# Designing against the helical face of a head-tail connector protein

The target was a head-tail connector protein from Lacticaseibacillus, possibly only one domain of it. Its binding site is a mostly greasy surface built from helices. Leu65, Ala66, Gly69 and Ala70 form a low central patch, with Val62, Leu59 and Ala58 to one side and Val86, Val87, Ile89 and Val90 to the other. Polar and charged groups interrupt it: Ser10 and Arg12 near one edge, Gln73 and Asn74 near another, and Lys97 and Arg101 beyond the valines. A binder must cover the greasy part closely while giving the polar groups suitable partners.

The binder was an 88-residue miniprotein that met this surface mainly with two helices, while its first strand reached Arg12. All structures and all binding outcomes described here were computed; none was measured in a laboratory.

Target sequence: MATLDDLRTSLRKPRFDDDELDAAEDKLLQGYLNAAETYVKDSVGCDDDFAVADGNAALMDVAVLAIAGAYYQNPVAVQSGSAPVVVDIVSNNLIGKLRARWEVSQDGTTGDTGTA

Starting binder sequence: SNSEERERAMLKFLIVLLVKAVLKERGAEDVEVYVNDDDEIVVEVDGKEYTLKFKSPEKLLKVINMLINMFDKDESVEEVIEELKKAQ

Predicted starting complex, target first:
């Protein structure tokens, strides 16, 4: 899953040389990551094993980081449940790809479609 | 204005995320992607450095859509970099 360090690097938020400031920033960013992660998982409807599987994890991580970054740069988006339009375009596309993959994985259709 | 600059910054943030993820999925292990002080996207991968400059929001959006679709392809690291250079 997406990490706090991934988010810091992508936002260009270097650590301060002050433990109290870094701990406060870590808590803020982690809160945004947790909210974004919950949103993406709920939108895909998948379990945790699917979310961390190779291939799926890359799409999950980008969707989560994009939304968390939008929350950090626009705190009102967290309160209203909205994000900049471009973030929605990216995240919804990735969520759609993940939902399609999840539905295929749950159907077992590749080996069994012709028996019913 | 500030709204337009914020939108461009968000587009570049998304491109940074997408390039890093696509390259890592192709097996690149030493990937750093960031925006430099000249507002250019820098890609450092496998000991090489590439600088990308996209002059319009339309090109940034095109690159984002291209990168999203690359998750369904199996192009090499070198092919991904060449596509990014062409999209500038």
């Amino acid at each position: 899953m997406a990490t706090l360090d991934d988010l810091r690097t992508s936002l260009r938020k270097p650590r301060f040389d002050d433990d109290e400031l870094d701990a406060a920033e870590d808590k803020l960013l982690q809160g945004y990551l947790n909210a974004a992660e919950t949103y993406v998982k709920d939108s895909v409807g998948c379990d945790d094993d699917f979310a961390v599987a190779d291939g799926n994890a890359a799409l999950m991580d980008v969707a989560v980081l994009a939304i968390a970054g939008a929350y950090y740069q626009n705190p009102v988006a967290v309160q209203s449940g909205s994000a900049p339009v471009v973030v929605d375009i990216v995240s919804n596309n990735l969520i759609g790809k993940l939902r399609a993959r999840w539905e295929v994985s749950q159907d077992g259709t590749t080996g069994d479609t012709g028996t019913a | 204005s500030n709204s337009e600059e914020r939108e461009r910054a968000m587009l570049k943030f998304l491109i940074v995320l997408l390039v890093k993820a696509v390259l890592k999925e192709r097996g690149a292990e030493d990937v750093e992607v960031y925006v430099n002080d000249d507002d250019e996207i820098v890609v450092e991968v496998d000991g090489k450095e590439y600088t990308l400059k996209f002059k319009s929001p339309e090109k940034l959006l095109k690159v984002i859509n291209m990168l999203i679709n690359m998750f369904d392809k199996d192009e090499s690291v070198e092919e991904v970099i060449e596509e990014l250079k062409k999209a500038q």

Each variant was compared with the working design, meaning the best version so far. A variant predicted to be better replaced it; otherwise the working design stayed as it was.

## L14V with N65F

L14V with N65F was predicted to be favorable for binding, and the pair became the working design. Residue 14 sits on the binder's first helix, where leucine had rested against the target's Ala66, Val86 and Val87. The shorter valine met Val90 instead. On the second helix, Asn65 had no steady partner, while Phe65 reached the target's Asn93. A plausible reason for the gain is that phenylalanine added nonpolar surface where asparagine had contributed little. The two replacements were not separated, so neither can claim the credit.

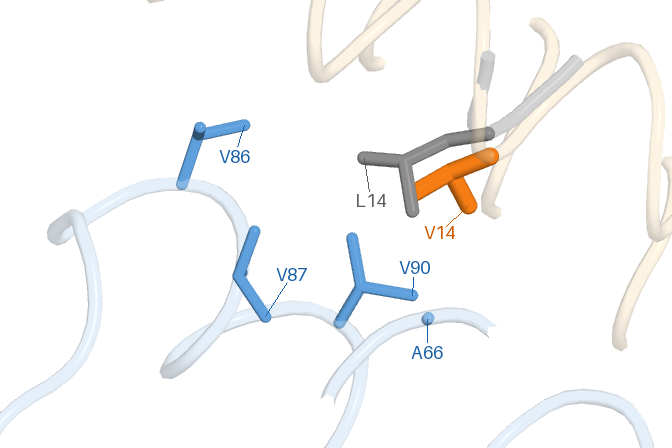
L14V, with the old side chain in gray, the new one in orange and the target's Ala66, Val86, Val87 and Val90 in blue. Throughout, dashed lines are the polar contacts of just the one model drawn; the description keeps to bonds found in a majority of the models.

## D72N

Due to D72N, the predicted interaction was undermined, and the working design was kept. Asp72, on the binder's second helix, had formed salt bridges with the target's Lys97 and Arg101. Asn72 is similar in size but uncharged, and it only grazed Lys97. The likely reason is the lost negative charge: asparagine can still hydrogen bond, but it cannot pair with two positive residues as aspartate does.

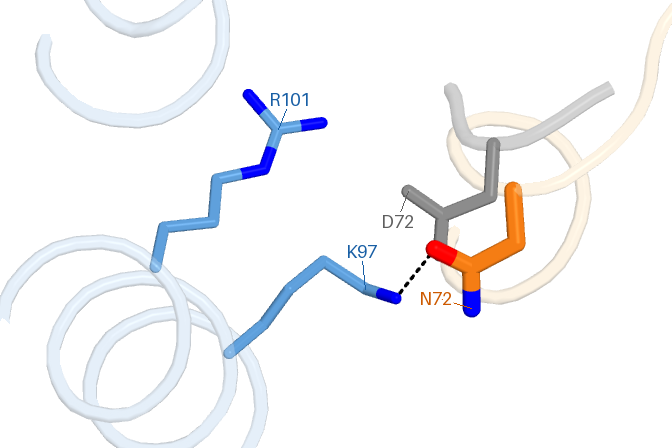
D72N beside the target's Lys97 and Arg101.

## M10V, L18M and E25V

In the variant with M10V, L18M and E25V, predicted recognition of the target was poorer, so the working design stood. All three positions lie on the first helix. Met10 had covered the target's Ala70, Gln73 and Val87, whereas Val10 made only glancing contacts there. Met18 exchanged Leu18's contact with Val62 for one with Val90. Val25 had a weaker hold on Ala58 than Glu25. Valine's shorter reach at position 10 may have contributed, but the three effects cannot be told apart.

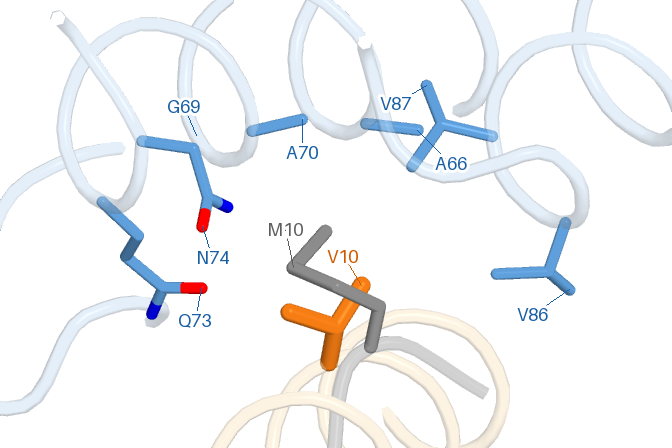
M10V near the target's Ala66, Gly69, Ala70, Gln73, Asn74, Val86 and Val87.

## E32D

E32D is worth a look, because it was not predicted to move binding to the target. The working design remained unchanged. Residue 32 is on the binder's first strand and had no steady target contact with either side chain. Glutamate and aspartate also carry the same charge, so a neutral result is unsurprising. Ile64 and Phe65 lost their contacts with Val90 and Asn93 in this model, yet the prediction hardly changed, which suggests that those contacts mattered little here.

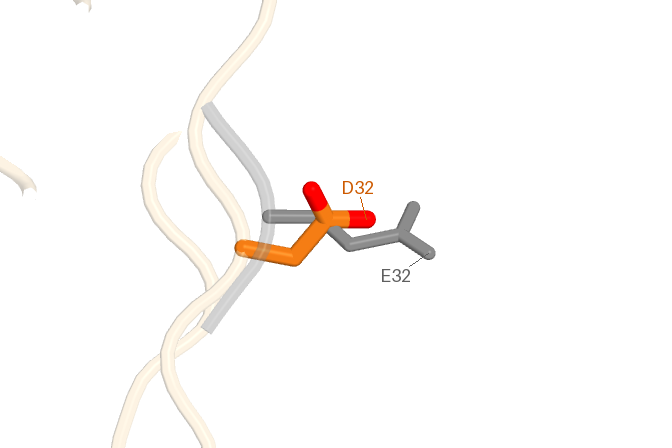
E32D, with no target residue close enough to be drawn.

## A21Y, Y34Q and I68A

A21Y, Y34Q and I68A together were predicted to be unfavorable for binding, and the working design was retained. On the first helix, Tyr21 gained contacts with the target's Ala58, Asp61, Val62 and Leu65, where Ala21 had only brushed Val62. On the strand, Gln34 lost Tyr34's contact with Arg12. On the second helix, Ala68 was too short to keep Ile68's firm packing against Val90's neighbors Asn93, Leu94 and Lys97. That lost nonpolar bulk may have outweighed the contacts Tyr21 gained, though the replacements were never tested apart.

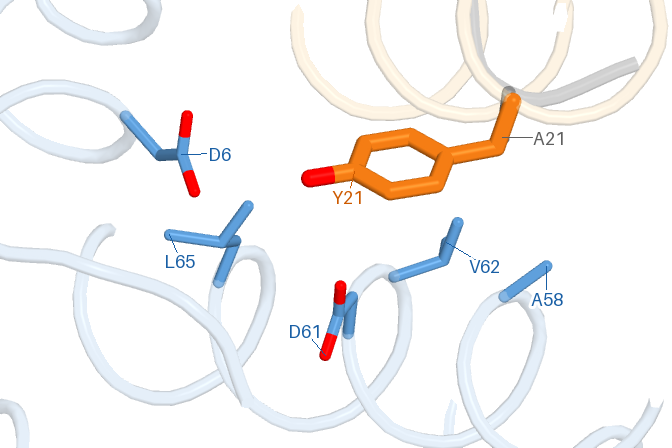
A21Y near the target's Asp6, Ala58, Asp61, Val62 and Leu65.

## L11A

Due to L11A, the predicted interaction was reinforced, and this variant became the new working design. Leu11 had rested on the target's Val86 from the first helix, and the much smaller Ala11 still did. Nearby, Glu7 gained contacts with Pro84 and Val85, along with a side-chain hydrogen bond to the backbone of Val85. Ile64 and Phe65 lost contacts with Val90 and Asn93. The smaller side chain may have left more room for Glu7 to engage, but that is an inference. As a single replacement, L11A does account for the predicted gain.

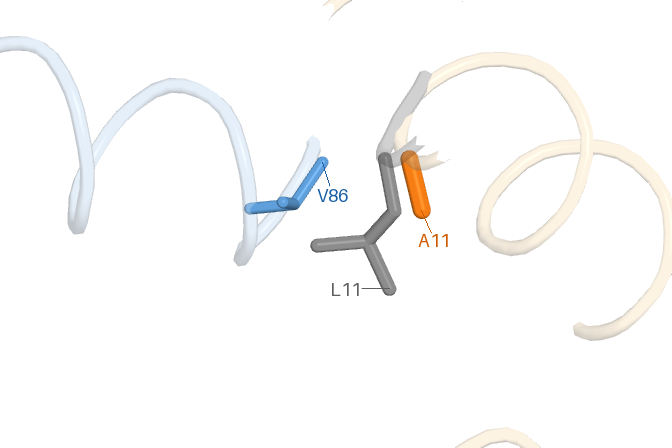
L11A against the target's Val86.

## A21G, L61R and F71L

In the variant with A21G, L61R and F71L, predicted recognition of the target was poorer, and the working design was not replaced. Gly21, on the first helix, offered only a faint contact with the target's Ala58. On the second helix, Arg61 made no more than light contact with Val85 and Ile89, while Leu71 still packed against Leu59 as Phe71 had. Elsewhere, Glu7 lost its packing on Val85 and Ala11 its contact with Val86. Placing a charged arginine near valine and isoleucine may have been unhelpful, but the contacts do not show which replacement did the harm.

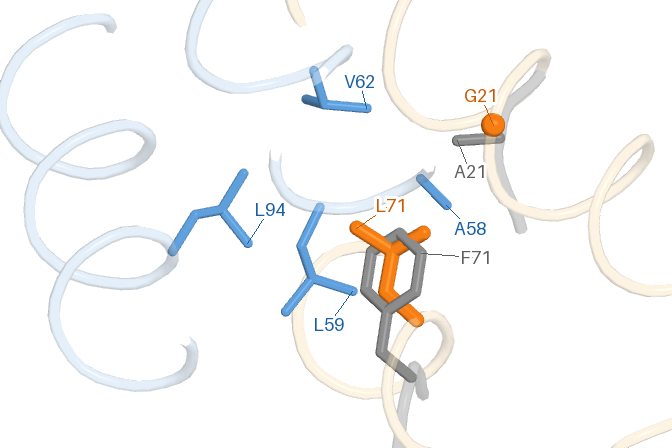
F71L and A21G near the target's Ala58, Leu59, Val62 and Leu94.

## F13A

F13A is worth a look, because it was predicted to impair binding to the target severely. The working design was kept. Phe13, on the first helix, had filled the space between the target's Ser10, Leu11, Leu65 and Gly69. Ala13 barely reached Ser10. Met10 shifted toward Ala66, Gly69 and Val86, giving up Ala70 and Gln73, and Leu17 lost Ala66. The most likely reason is the loss of a large nonpolar ring from the greasy center of the site. This was a single replacement, so the large predicted loss traces to it.

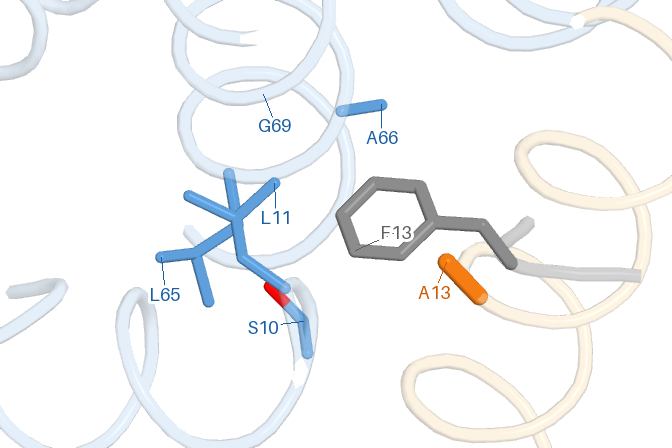
F13A beside the target's Ser10, Leu11, Leu65, Ala66 and Gly69.

## N36D

N36D was predicted to be neutral for binding, so the working design did not change. Residue 36 is on the first strand, where both asparagine and aspartate touched the target's Arg12 only lightly. A negative charge near arginine might be expected to help, but no firm salt bridge appeared in the model, which fits the flat result.

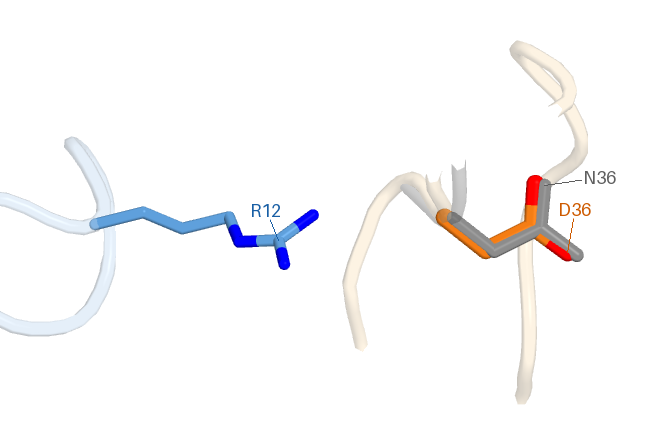
N36D near the target's Arg12.

## M10E, A21E and L61G

Due to M10E, A21E and L61G, the predicted interaction was badly undermined, and the working design remained in place. Met10 had packed on the target's Ala70, Gln73 and Pro84. Glu10 found hydrogen bonds to Asn74 and to the backbone of Val85 and Val86, but gave up Ala70 and Gln73. Glu21 sat near the target's Asp61, which has the same charge, and Gly61 lost even the light contact Leu61 had made with Ile89. Glu7 also lost its hydrogen bond to Val85. Charge repulsion at position 21 is one plausible cost, but the blame cannot be divided among the three.

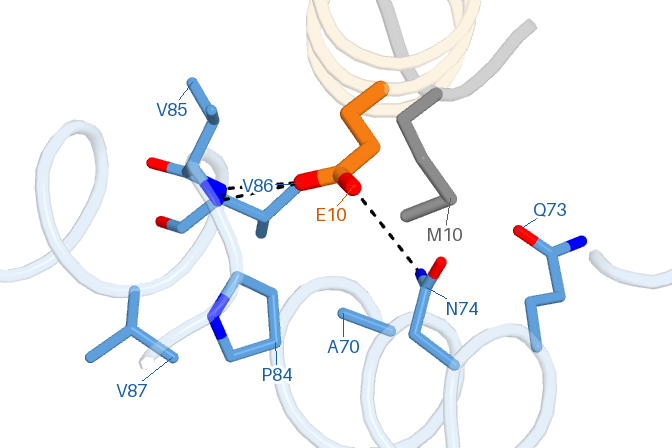
M10E near the target's Ala70, Gln73, Asn74, Pro84, Val85, Val86 and Val87.

## Y34M

In the Y34M variant, predicted recognition of the target was intact, with no meaningful gain or loss, and the working design stayed. Tyr34, on the first strand, was only lightly touching the target's Arg12 by this stage, and Met34 did the same. With so little contact on either side of the change, the aromatic ring seems to have contributed little at this position.

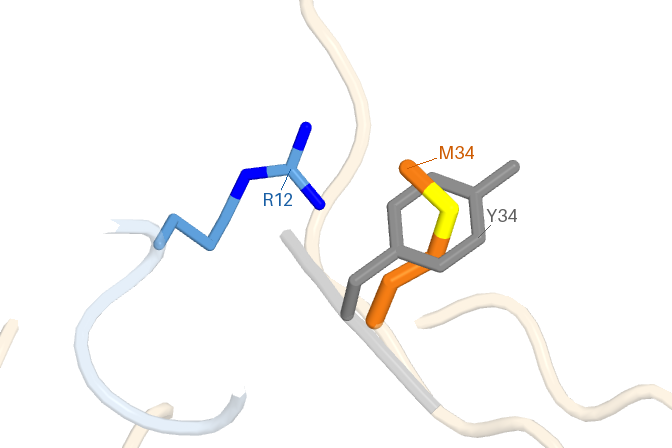
Y34M near the target's Arg12.

## S3Y, F13Y and L61M

S3Y, F13Y and L61M together are worth a look, because they were predicted to improve binding to the target. The variant became the working design. Tyr13 kept Phe13's packing against Ser10, Leu11, Leu65 and Gly69, and its side chain added hydrogen bonds to Ser10 and to the backbone of Leu65. On the second helix, Met61 packed on Val86 and Ile89, where Leu61 had only skimmed Ile89. Tyr3, near the start of the first helix, just touched Val85. A ring that also carries a hydroxyl group suits a greasy pocket with a polar edge, but the share of each replacement is unknown.

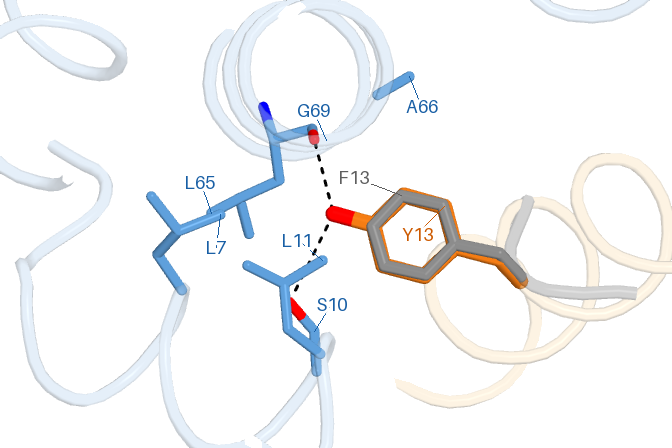
F13Y near the target's Leu7, Ser10, Leu11, Leu65, Ala66 and Gly69.

## L17F

L17F was predicted to be strongly unfavorable for binding, and the working design was left alone. Leu17 had packed on the target's Leu65 and Ala66 from the middle of the first helix. Phe17 touched more of the target, including Asp6, Ser10 and Val62, but lost Ala66. Tyr13 also lost both of its hydrogen bonds, and Met10 moved from Ala70 to Gly69. The larger ring probably fit poorly in a space that suited leucine, disturbing its neighbors.

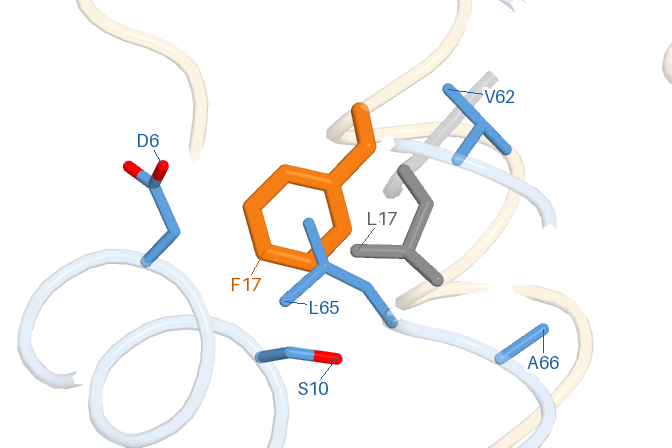
L17F near the target's Asp6, Ser10, Val62, Leu65 and Ala66.

## L17W

Due to L17W, the predicted interaction was badly undermined, and the working design was again retained. Trp17 kept Leu17's contacts with Leu65 and Ala66 and added packing and a hydrogen bond to Ser10. Even so, Tyr13 lost its own hydrogen bonds to Ser10 and the Leu65 backbone, as well as its packing on Leu65. As with phenylalanine, excess bulk is the likeliest reason: new contacts at position 17 came at the expense of those at position 13.

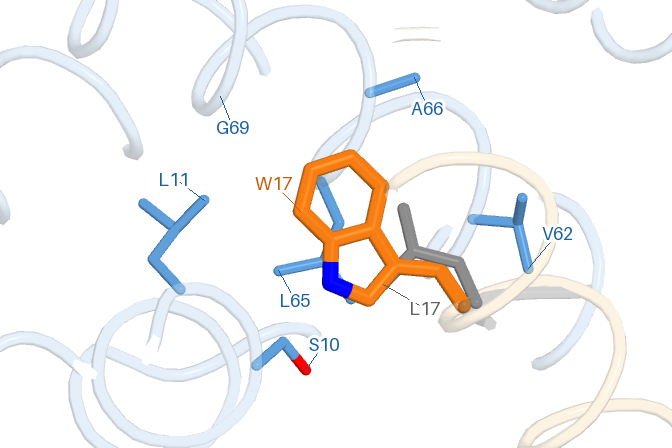
L17W near the target's Ser10, Leu11, Val62, Leu65, Ala66 and Gly69.

## E7A, Y13F and F65Q

In the variant with E7A, Y13F and F65Q, predicted recognition of the target was far poorer, so the working design held. Ala7 kept some packing on Val85 but lost Glu7's hydrogen bond to its backbone and the contact with Pro84. Phe13 still packed in the pocket but could not form Tyr13's hydrogen bonds. Gln65 replaced Phe65's packing on Ile89 with a slight touch on Asn93. Lost hydrogen bonding is a reasonable partial explanation, although the three replacements cannot be ranked.

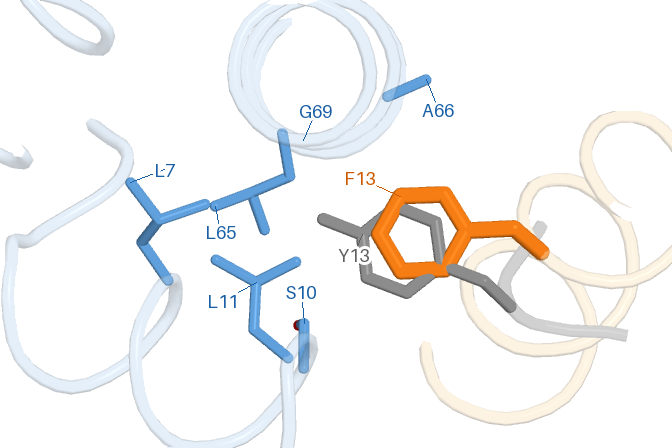
Y13F near the target's Leu7, Ser10, Leu11, Leu65, Ala66 and Gly69.

## E7I

E7I is worth a look, because it was predicted to impair binding to the target. The working design was unchanged. Glu7 had packed on Pro84 and Val85 and hydrogen bonded to the backbone of Val85. Ile7 merely touched Val86. Isoleucine is nonpolar and cannot form that side-chain hydrogen bond, which probably explains the loss. Here the replacement stood alone, so the effect belongs to position 7.

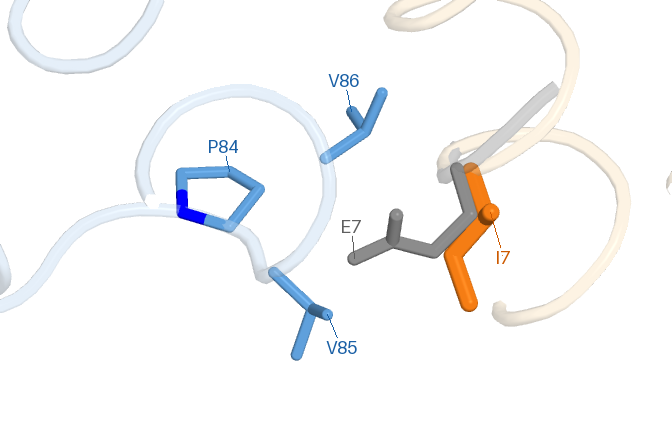
E7I near the target's Pro84, Val85 and Val86.

## The final design

The best design overall was the variant that introduced S3Y, F13Y and L61M on top of L14V, N65F and L11A. It was predicted to bind far better than the starting design, with a confidently modelled interface.

Final binder sequence: SNYEERERAMAKYVIVLLVKAVLKERGAEDVEVYVNDDDEIVVEVDGKEYTLKFKSPEKLMKVIFMLINMFDKDESVEEVIEELKKAQ

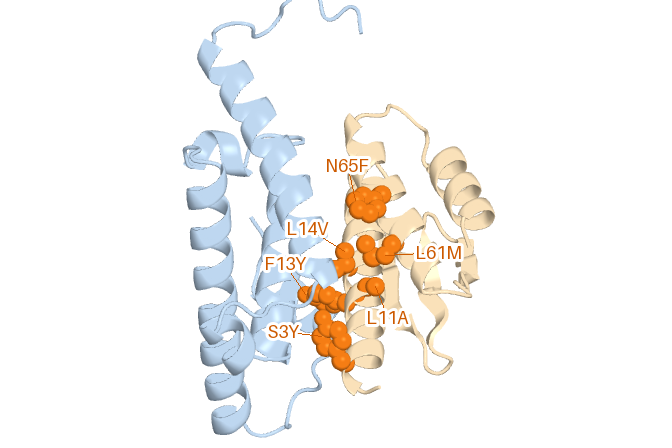
The whole final complex, with the target in pale blue, the binder in pale orange and the side chains that differ from the start as orange spheres.

## What this target wants from a binder

The predictions favor a first helix that fills the greasy center without crowding it. Position 13 needs a large aromatic side chain: alanine was far worse, and tyrosine appeared in the best design, though its advantage over phenylalanine was never isolated. Position 17 favors leucine, since both larger aromatic rings were far worse. Position 11 favors alanine over leucine.

Polar partners matter at the edges. Position 7 favors glutamate, which can reach the backbone of Val85, over isoleucine. Position 72 favors aspartate, whose charge suits Lys97 and Arg101.

Other lessons are less certain because edits came together. Methionine at 10, isoleucine at 68, and nonpolar side chains at 61 and 65 look sensible for covering the valines and their neighbors. Position 21 is best left as alanine for now, as tyrosine, glycine and glutamate all appeared only in losing combinations.

Positions 32 and 36 tolerated their conservative replacements, and 34 accepted methionine, so changes there offer little leverage. What to avoid is clearer: emptying the central pocket, overfilling the space beside it, or removing the charge that faces Lys97. Extra contacts alone are a poor guide, because several variants gained some and were still predicted to bind worse.